The target was a DUF1934 domain-containing protein from unclassified Candidatus Epulonipiscium, and the binder was a nanobody, numbered sequentially along its chain.

Target sequence: MDNIKLHIKEIQSYEDFQNETKYTVNAKMGKKDKTVFIRYEHEGIKVNIKVKNEKIEISQEENGISKNILIFIENKPWQYRLYTEVGNIDIKISTQKIEYSYEPLHLYLKYDVLMNEKKISTNEYHYNLDL

Starting nanobody: QVQLVESGGRLVQTGGSLRLSCAASGDISRINLYGWFRQAPGKEREFVAAIIAGGTATYYADSVAGRFTISRDNAKNTVALQMNSLKPEDTAIYYCAADGKGLFGIFNFYWGQGTQVTVSS

Folding the sequences together gives this model.
């Protein structure tokens, strides 16, 4: 696993409001066979990204507690049950676009987040090497 | 830390109206969405309504659409749920919720203590 710096831009768009956040993380990146792994920590949350065969899996861990694995595949909706300490919430993620390259590392995700089949937001994530 | 305190739950007759209120305090600058959920005995907590913290967009579960209205008073940091045409199946503990935004748009809810709404026949 190589040590890299990633510039991350998050855009969250609601019907009448948009929020943008930018930050840089120290990440570890590795490739085995045709699978790319990216790991970093941000604000106490450990993030693991796995890229294989046009599929992106993202898992998260906070304070030793694993969150659901999010799966992103272009034009394929994926439904999740989020388990919380006080109750469970069903959401759907509908991936609109994935753009990915390894050299140089670039990852773009665009997807909708739905709760009870109602679109709450469209999210975009840009990952680029920070030279 | 975000604290949410609900008030206004009580016993009402079928067809009646009730307004719930939720006061938000603490580190609320990062909240993207406020909502109401409810839990009837023996059932899982279910979504009722949501309002975007930075805008005016609202969302409703099909079971309450047209009867309930979520609103927000930004100056007082309060969220309200106006409930009209109440039915016995609306009987539940109602919880105020605030989404502190998890990574990748995973909801990270803070919850209030709940307020009991009982709708009698």

All structures and outcomes here were predicted by computer, and none was measured in a laboratory.

The first variant changed binder Tyr59 to Trp, Lys101 to Glu and Phe107 to Leu, and predicted binding was reduced relative to the starting template. In CDR3, Phe107 had rested against target Ile91, Val113, Met115 and Ile120, whereas Leu only grazed target Gln60. Glu101 placed a negative charge near target Glu10, while Trp59 in CDR2 stayed against target Ile120. Lost hydrophobic contact and charge repulsion could both have contributed.

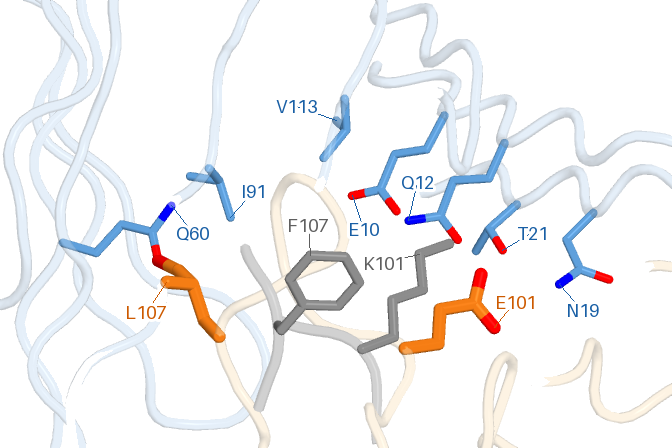
Phe107 to Leu and Lys101 to Glu near target Glu10, Gln60, Ile91 and Val113, with old side chains gray, new ones orange and target residues blue. Each close-up shows one of several predicted models, with close polar atoms joined by dashes; only those that persist from model to model count as bonds in the text.

Swapping binder Phe107 to Trp alone was predicted to weaken binding. The larger ring met target Leu82 but left the patch around Ile91 and Met115, suggesting that it fitted this hydrophobic surface poorly.

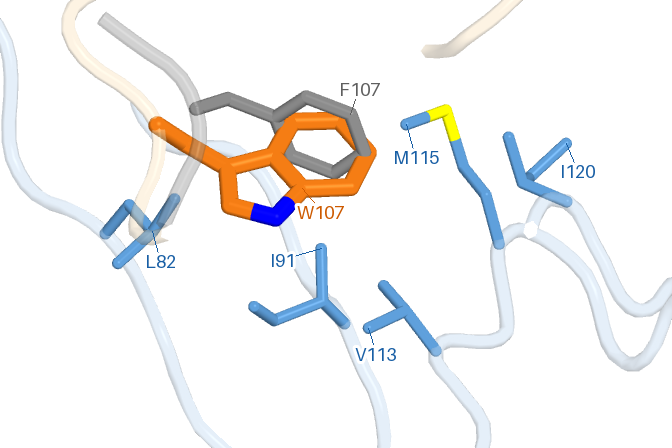
Phe107 to Trp with target Leu82, Ile91, Val113, Met115 and Ile120.

Binder Tyr59 to Arg was predicted to be harmful. Tyr had lain against target Ile120 and hydrogen-bonded to its backbone. Arg instead formed a salt bridge with target Glu15 and a hydrogen bond to the Lys119 backbone, exposed polar contacts that apparently did not replace the ring's contribution.

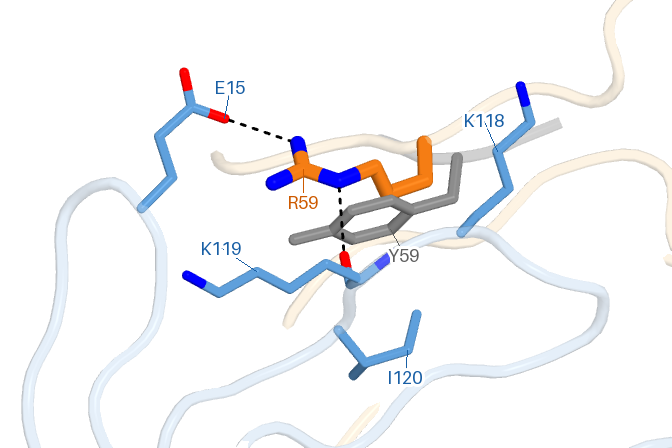
Tyr59 to Arg with target Glu15, Lys119 and Ile120.

With Ile52 to Leu, Gly54 to Arg and Thr56 to Ala in the binder's CDR2, predicted binding was stronger, and this variant became the template. Ile52 had contacted target Tyr14, and Leu also reached Asp16 and Phe17. Arg54 lay along target Phe17, which Gly had only brushed, and hydrogen-bonded to Asn19. Ala56 gave up a side-chain hydrogen bond to target Asp16 but kept the backbone one. Broader coverage of this loop and its flanking strands probably helped, although no swap was isolated.

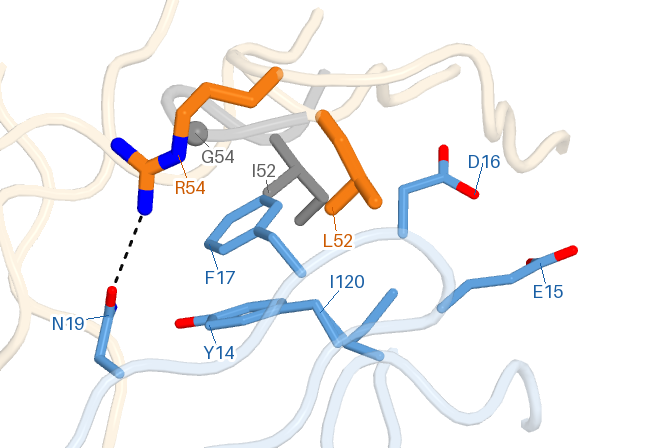
Ile52 to Leu and Gly54 to Arg with target Tyr14, Asp16, Phe17 and Asn19.

Changing binder Asn32 to Trp and Arg54 to Val left predicted binding much weaker. Asn32 in CDR1 had hydrogen-bonded to target Tyr14 and Asn19, whereas Trp leaned against Tyr14 and Ile120 without those bonds. Val54 still met target Phe17 but could not bond to Asn19. Binder Leu52 also lost target Asp16 and Phe17, suggesting a wider disturbance.

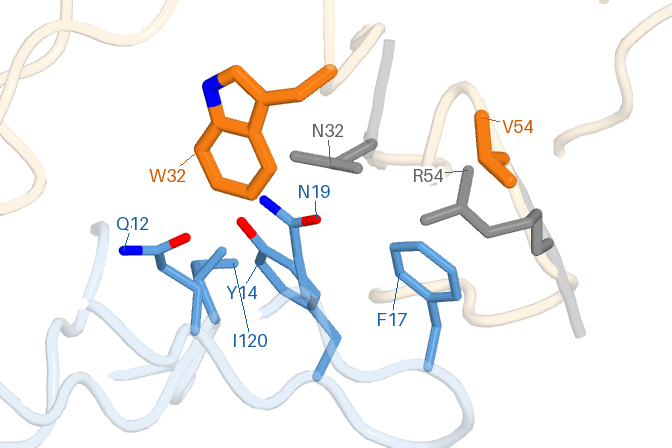
Asn32 to Trp and Arg54 to Val with target Tyr14, Phe17, Asn19 and Ile120.

Binder Phe107 to Val reduced predicted binding. Val barely reached target Leu82 and left the patch that Phe had covered, while binder Phe104 lost target Leu70. The swap seemed to loosen neighboring contacts as well as its own.

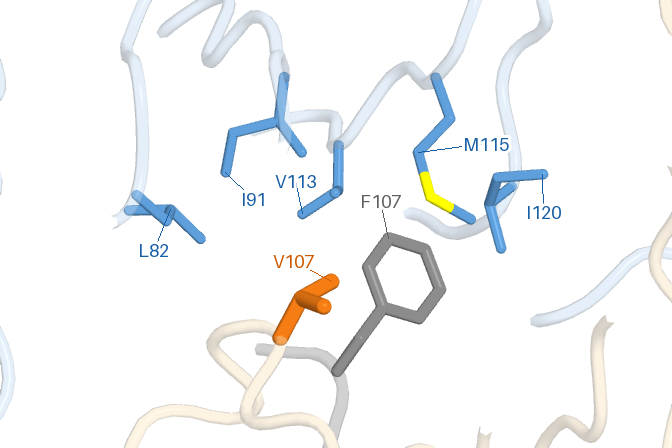
Phe107 to Val with target Leu82, Ile91, Val113, Met115 and Ile120.

The swap of binder Leu33 to Pro was predicted to be very harmful. Leu had touched target Ile120, but the variant could not be placed reliably on the target. Proline restricts the backbone and lacks an amide hydrogen, so it may have distorted the end of CDR1.

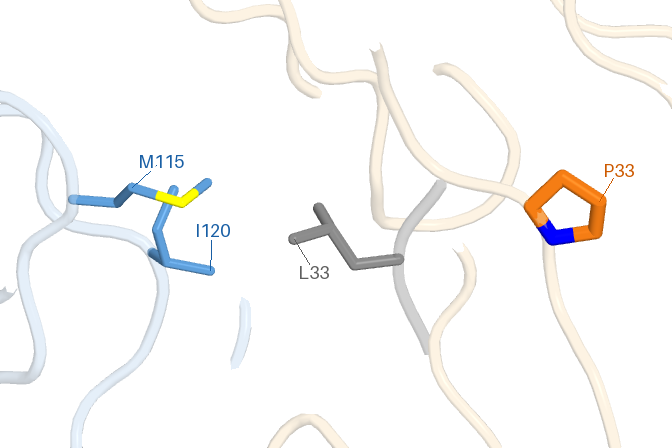
Leu33 to Pro, laid onto the earlier design's pose, with target Met115 and Ile120.

Binder Tyr59 to Met, Leu103 to Ile and Phe109 to Lys together weakened predicted binding greatly. The nanobody shifted, leaving Met59 and Ile103 only skimming their former partners, target Ile120 and Ile45. Phe109 had covered target Ile89 and Met115, whereas Lys paired with Glu62. As with Arg59, a new salt bridge apparently failed to offset lost nonpolar contact.

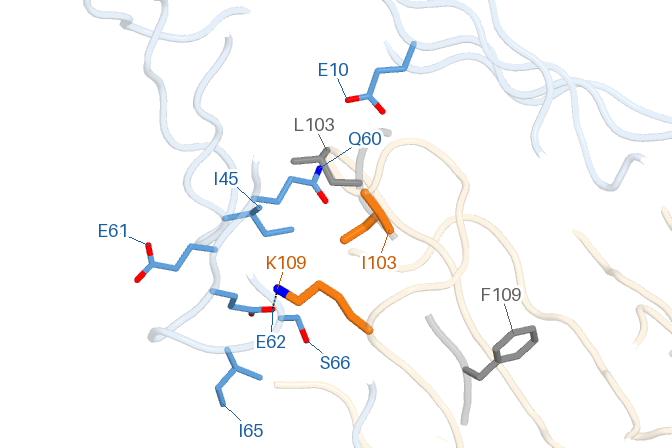
Leu103 to Ile and Phe109 to Lys with target Ile45, Gln60 and Glu62.

When binder Phe104 was changed to Tyr and Gly105 to Ser, predicted binding was weaker. Phe104 had nestled among target Val47, Ile58, Leu70 and Tyr125, with backbone hydrogen bonds to Tyr111, Asn123 and Tyr125. Tyr retained only a contact with target Gln60, and Ser105 lay loosely beside Gln12. The pocket may have disfavored a hydroxyl, or the loop may have needed glycine's flexibility.

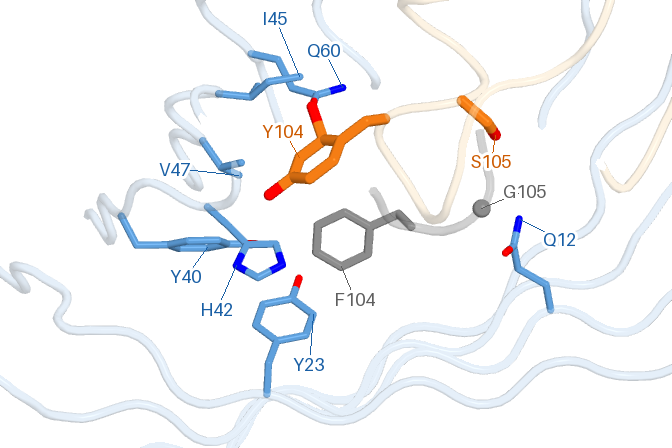
Phe104 to Tyr and Gly105 to Ser, with the old binder laid onto the new pose, near target Gln12, Val47 and Gln60.

The binder pair Leu52 to Glu and Tyr59 to Met was predicted to weaken binding sharply. Glu52 hydrogen-bonded to the target loop's backbone, but it lost Tyr14 and brought a like charge close to Asp16. Met59 kept target Ile120 while losing the hydrogen bond that Tyr made to Glu15 in this template. Repulsion from the acidic loop was a plausible contributor.

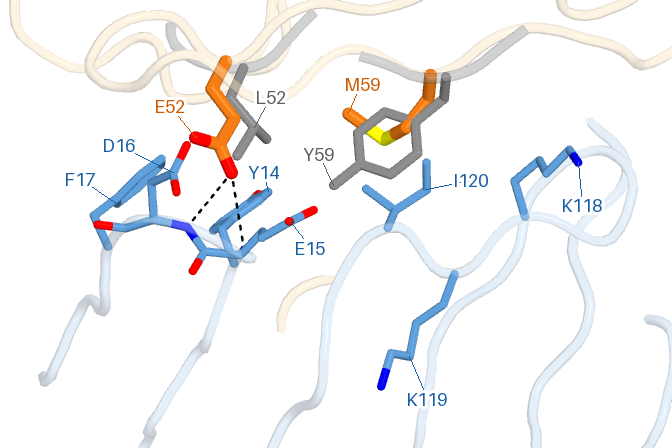
Leu52 to Glu and Tyr59 to Met with target Tyr14, Glu15, Asp16 and Ile120.

For binder Leu52 to Phe with Arg54 to Leu, predicted binding was greatly reduced. Phe52 kept target Tyr14 and Phe17 but not Asp16, and Leu54 scarcely reached Phe17. Both position 54 and binder Asn32 lost their hydrogen bonds to target Asn19, suggesting that nonpolar bulk could not substitute for this arrangement.

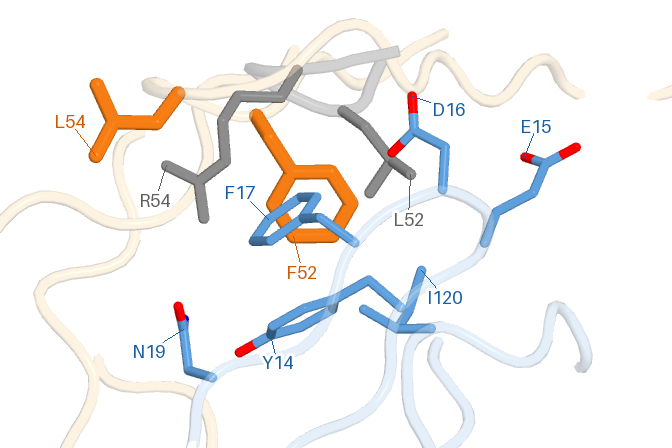
Leu52 to Phe and Arg54 to Leu with target Tyr14, Asp16, Phe17 and Asn19.

Binder Ala57 to His, in CDR2, was predicted to be helpful and was carried into the template. Like Ala, His touched target Glu15 and made a backbone hydrogen bond to Asp16. Binder Leu52 gained contact with target Glu15, while binder Tyr59 lost its hydrogen bond to that residue. These small changes did not clearly explain the gain.

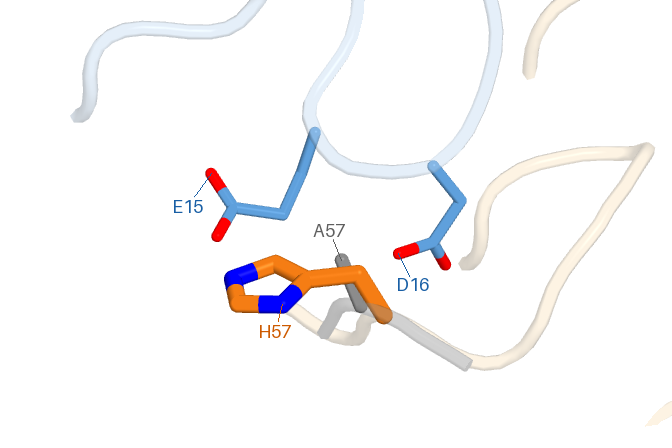
Ala57 to His with target Glu15 and Asp16.

Swapping binder Asn32 to Val and Phe107 to Pro left predicted binding essentially unchanged, and the template was kept. Val32 stayed against target Tyr14 and Phe17 without Asn's hydrogen bonds. Pro107 retained target Leu82 and Ile91 but lost Val113, Met115 and Ile120. The contacts did not explain this tolerance, given the earlier results at position 107, although proline might have stiffened CDR3 in a suitable shape.

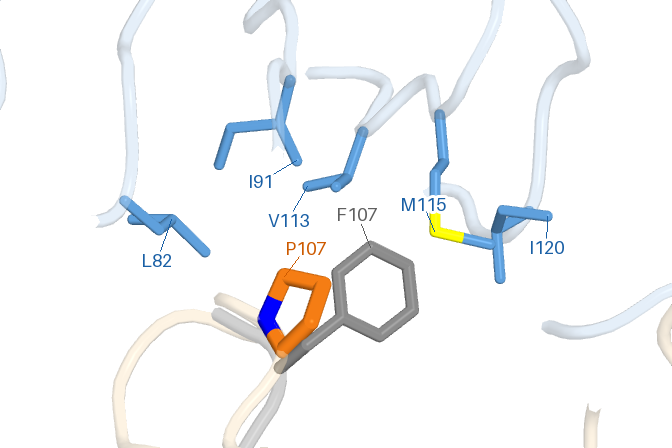
Phe107 to Pro with target Leu82, Ile91, Val113, Met115 and Ile120.

A variant combining binder Gly55 to Ile, Leu103 to Asp and Phe104 to Tyr had far weaker predicted binding. No dependable model of the complex emerged. Possible causes were a charge where Leu103 had met target Ile45, a hydroxyl in the pocket that held Phe104, and a branched residue replacing a flexible glycine near target Asp16.

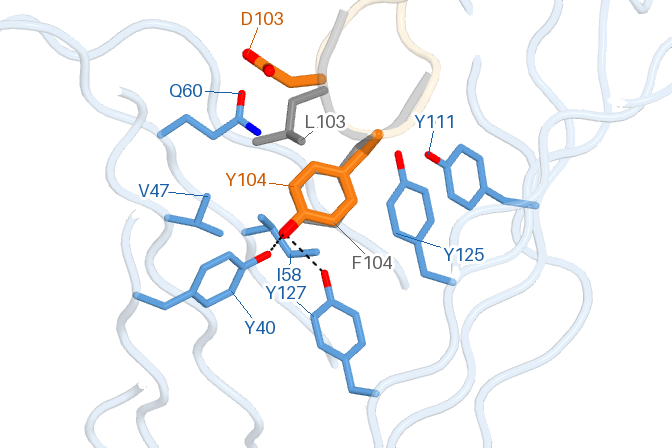
Phe104 to Tyr and Leu103 to Asp with target Val47, Ile58, Gln60 and Tyr125.

With binder Leu103 to Trp and Ile106 to Leu, predicted binding was improved, giving a new template. Leu103 had contacted target Ile45, and Trp extended across Ile58, Ser59, Gln60, Asn68 and Leu70 as well. Leu106 kept target Leu70, Ile91 and Ile93 and added Val113. Binder Gly105 gained a backbone hydrogen bond to target Gln12, while binder Phe104 lost those to target Asn123 and Tyr125. Together the swaps appeared to cover the hydrophobic strands more fully.

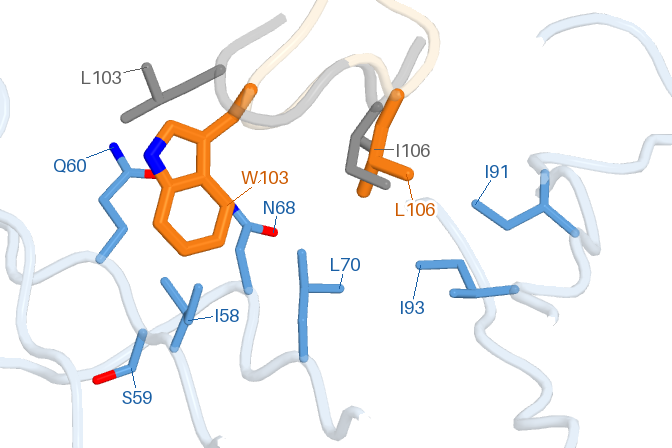
Leu103 to Trp and Ile106 to Leu with target Ile58, Gln60, Leu70, Ile91 and Ile93.

Binder Leu33 to Pro with Leu52 to Val was predicted to be severely harmful. Leu33 now only brushed the target, while Leu52 spanned target Tyr14 to Phe17. The variant's placement was again too uncertain to interpret. Pro33 had done this alone, which pointed to a backbone effect and left the role of Val52 unknown.

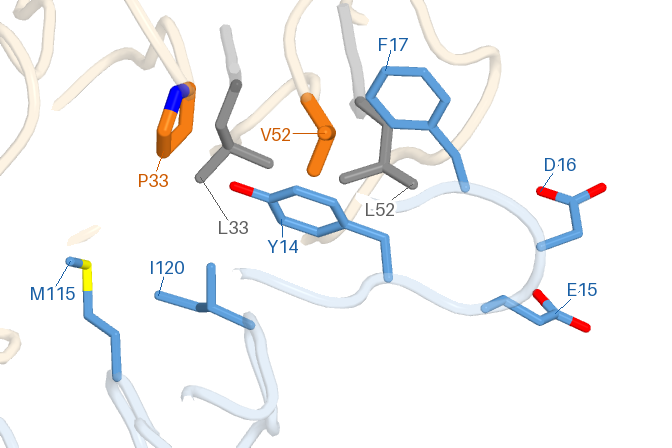
Leu52 to Val and Leu33 to Pro with target Tyr14, Phe17, Met115 and Ile120.

Changing binder Arg54 to Glu, Phe104 to Val and Phe109 to Val reduced predicted binding substantially. Glu54 stayed beside target Phe17 but lost the hydrogen bond to Asn19. Val104 no longer reached target Val47, and Val109 no longer reached Met115. Position 104 regained backbone hydrogen bonds, but these seemingly could not offset the combined losses.

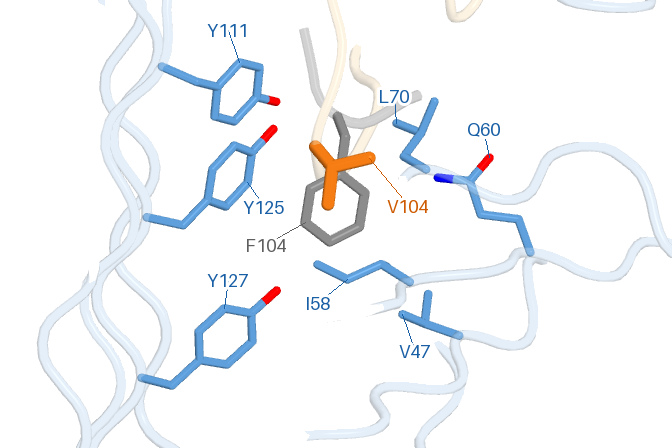
Phe104 to Val with target Val47, Ile58, Leu70, Tyr111 and Tyr125.

Binder Ala56 to Arg was predicted to be harmless but brought no clear gain, so the template was retained. Both residues bonded to target Asp16 through the backbone, and Arg formed no salt bridge, suggesting that this side chain mattered little.

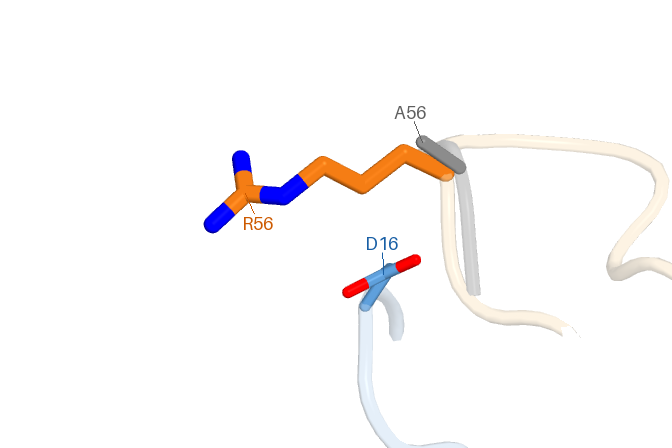
Ala56 to Arg with target Asp16.

The best design overall carried Ile52 to Leu, Gly54 to Arg, Thr56 to Ala, Ala57 to His, Leu103 to Trp and Ile106 to Leu. Its interface was modelled with confidence, and its predicted binding was far stronger than that of the starting nanobody.

Final nanobody: QVQLVESGGRLVQTGGSLRLSCAASGDISRINLYGWFRQAPGKEREFVAAILARGAHTYYADSVAGRFTISRDNAKNTVALQMNSLKPEDTAIYYCAADGKGWFGLFNFYWGQGTQVTVSS

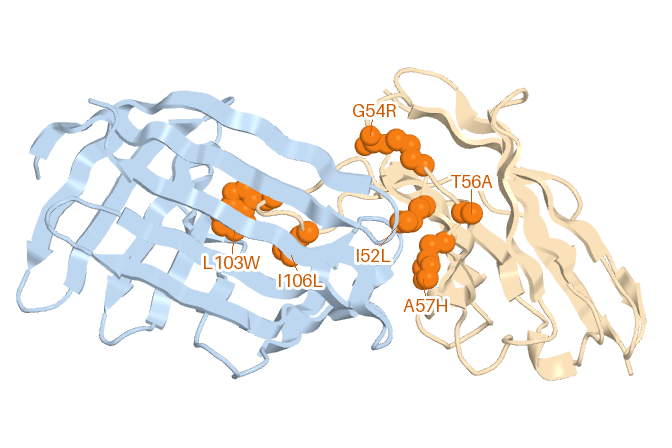
The final complex, with the target pale blue, the binder pale orange and side chains that differ from the start as orange spheres.

The predictions favored a large, hydrophobic CDR3 spread over the target's strands. Binder Trp103 and Leu106, introduced together, covered the surface around target Ile58, Leu70 and Ile91. Binder Phe104 filled the pocket by target Val47 and Tyr125, and binder Phe107 and Phe109 met the patch around target Met115. Unvaried framework residues flanked them, with binder Phe37, Phe47 and Trp111 against target Val86, Ile89 and Met115, and binder Glu44 and Asp62 paired with target Arg81 and Lys118.

Along target Tyr14 to Asn19, the predictions favored a mix of shape fit and hydrogen bonding: binder Leu52 against the loop, Arg54 reaching target Phe17 and Asn19, and His57 beside target Glu15. Binder position 56 accepted Ala or Arg, and Tyr was preferred at binder position 59, against target Ile120.

The clearest swaps to avoid in the binder were Pro at 33, Arg at 59, and Trp or Val at 107, although Pro107 was tolerated alongside Val32. Evidence from combined swaps also argued against acidic residues near target Glu10 or Asp16, against replacing binder Phe104 or Arg54, and against trading hydrophobic contact for a salt bridge.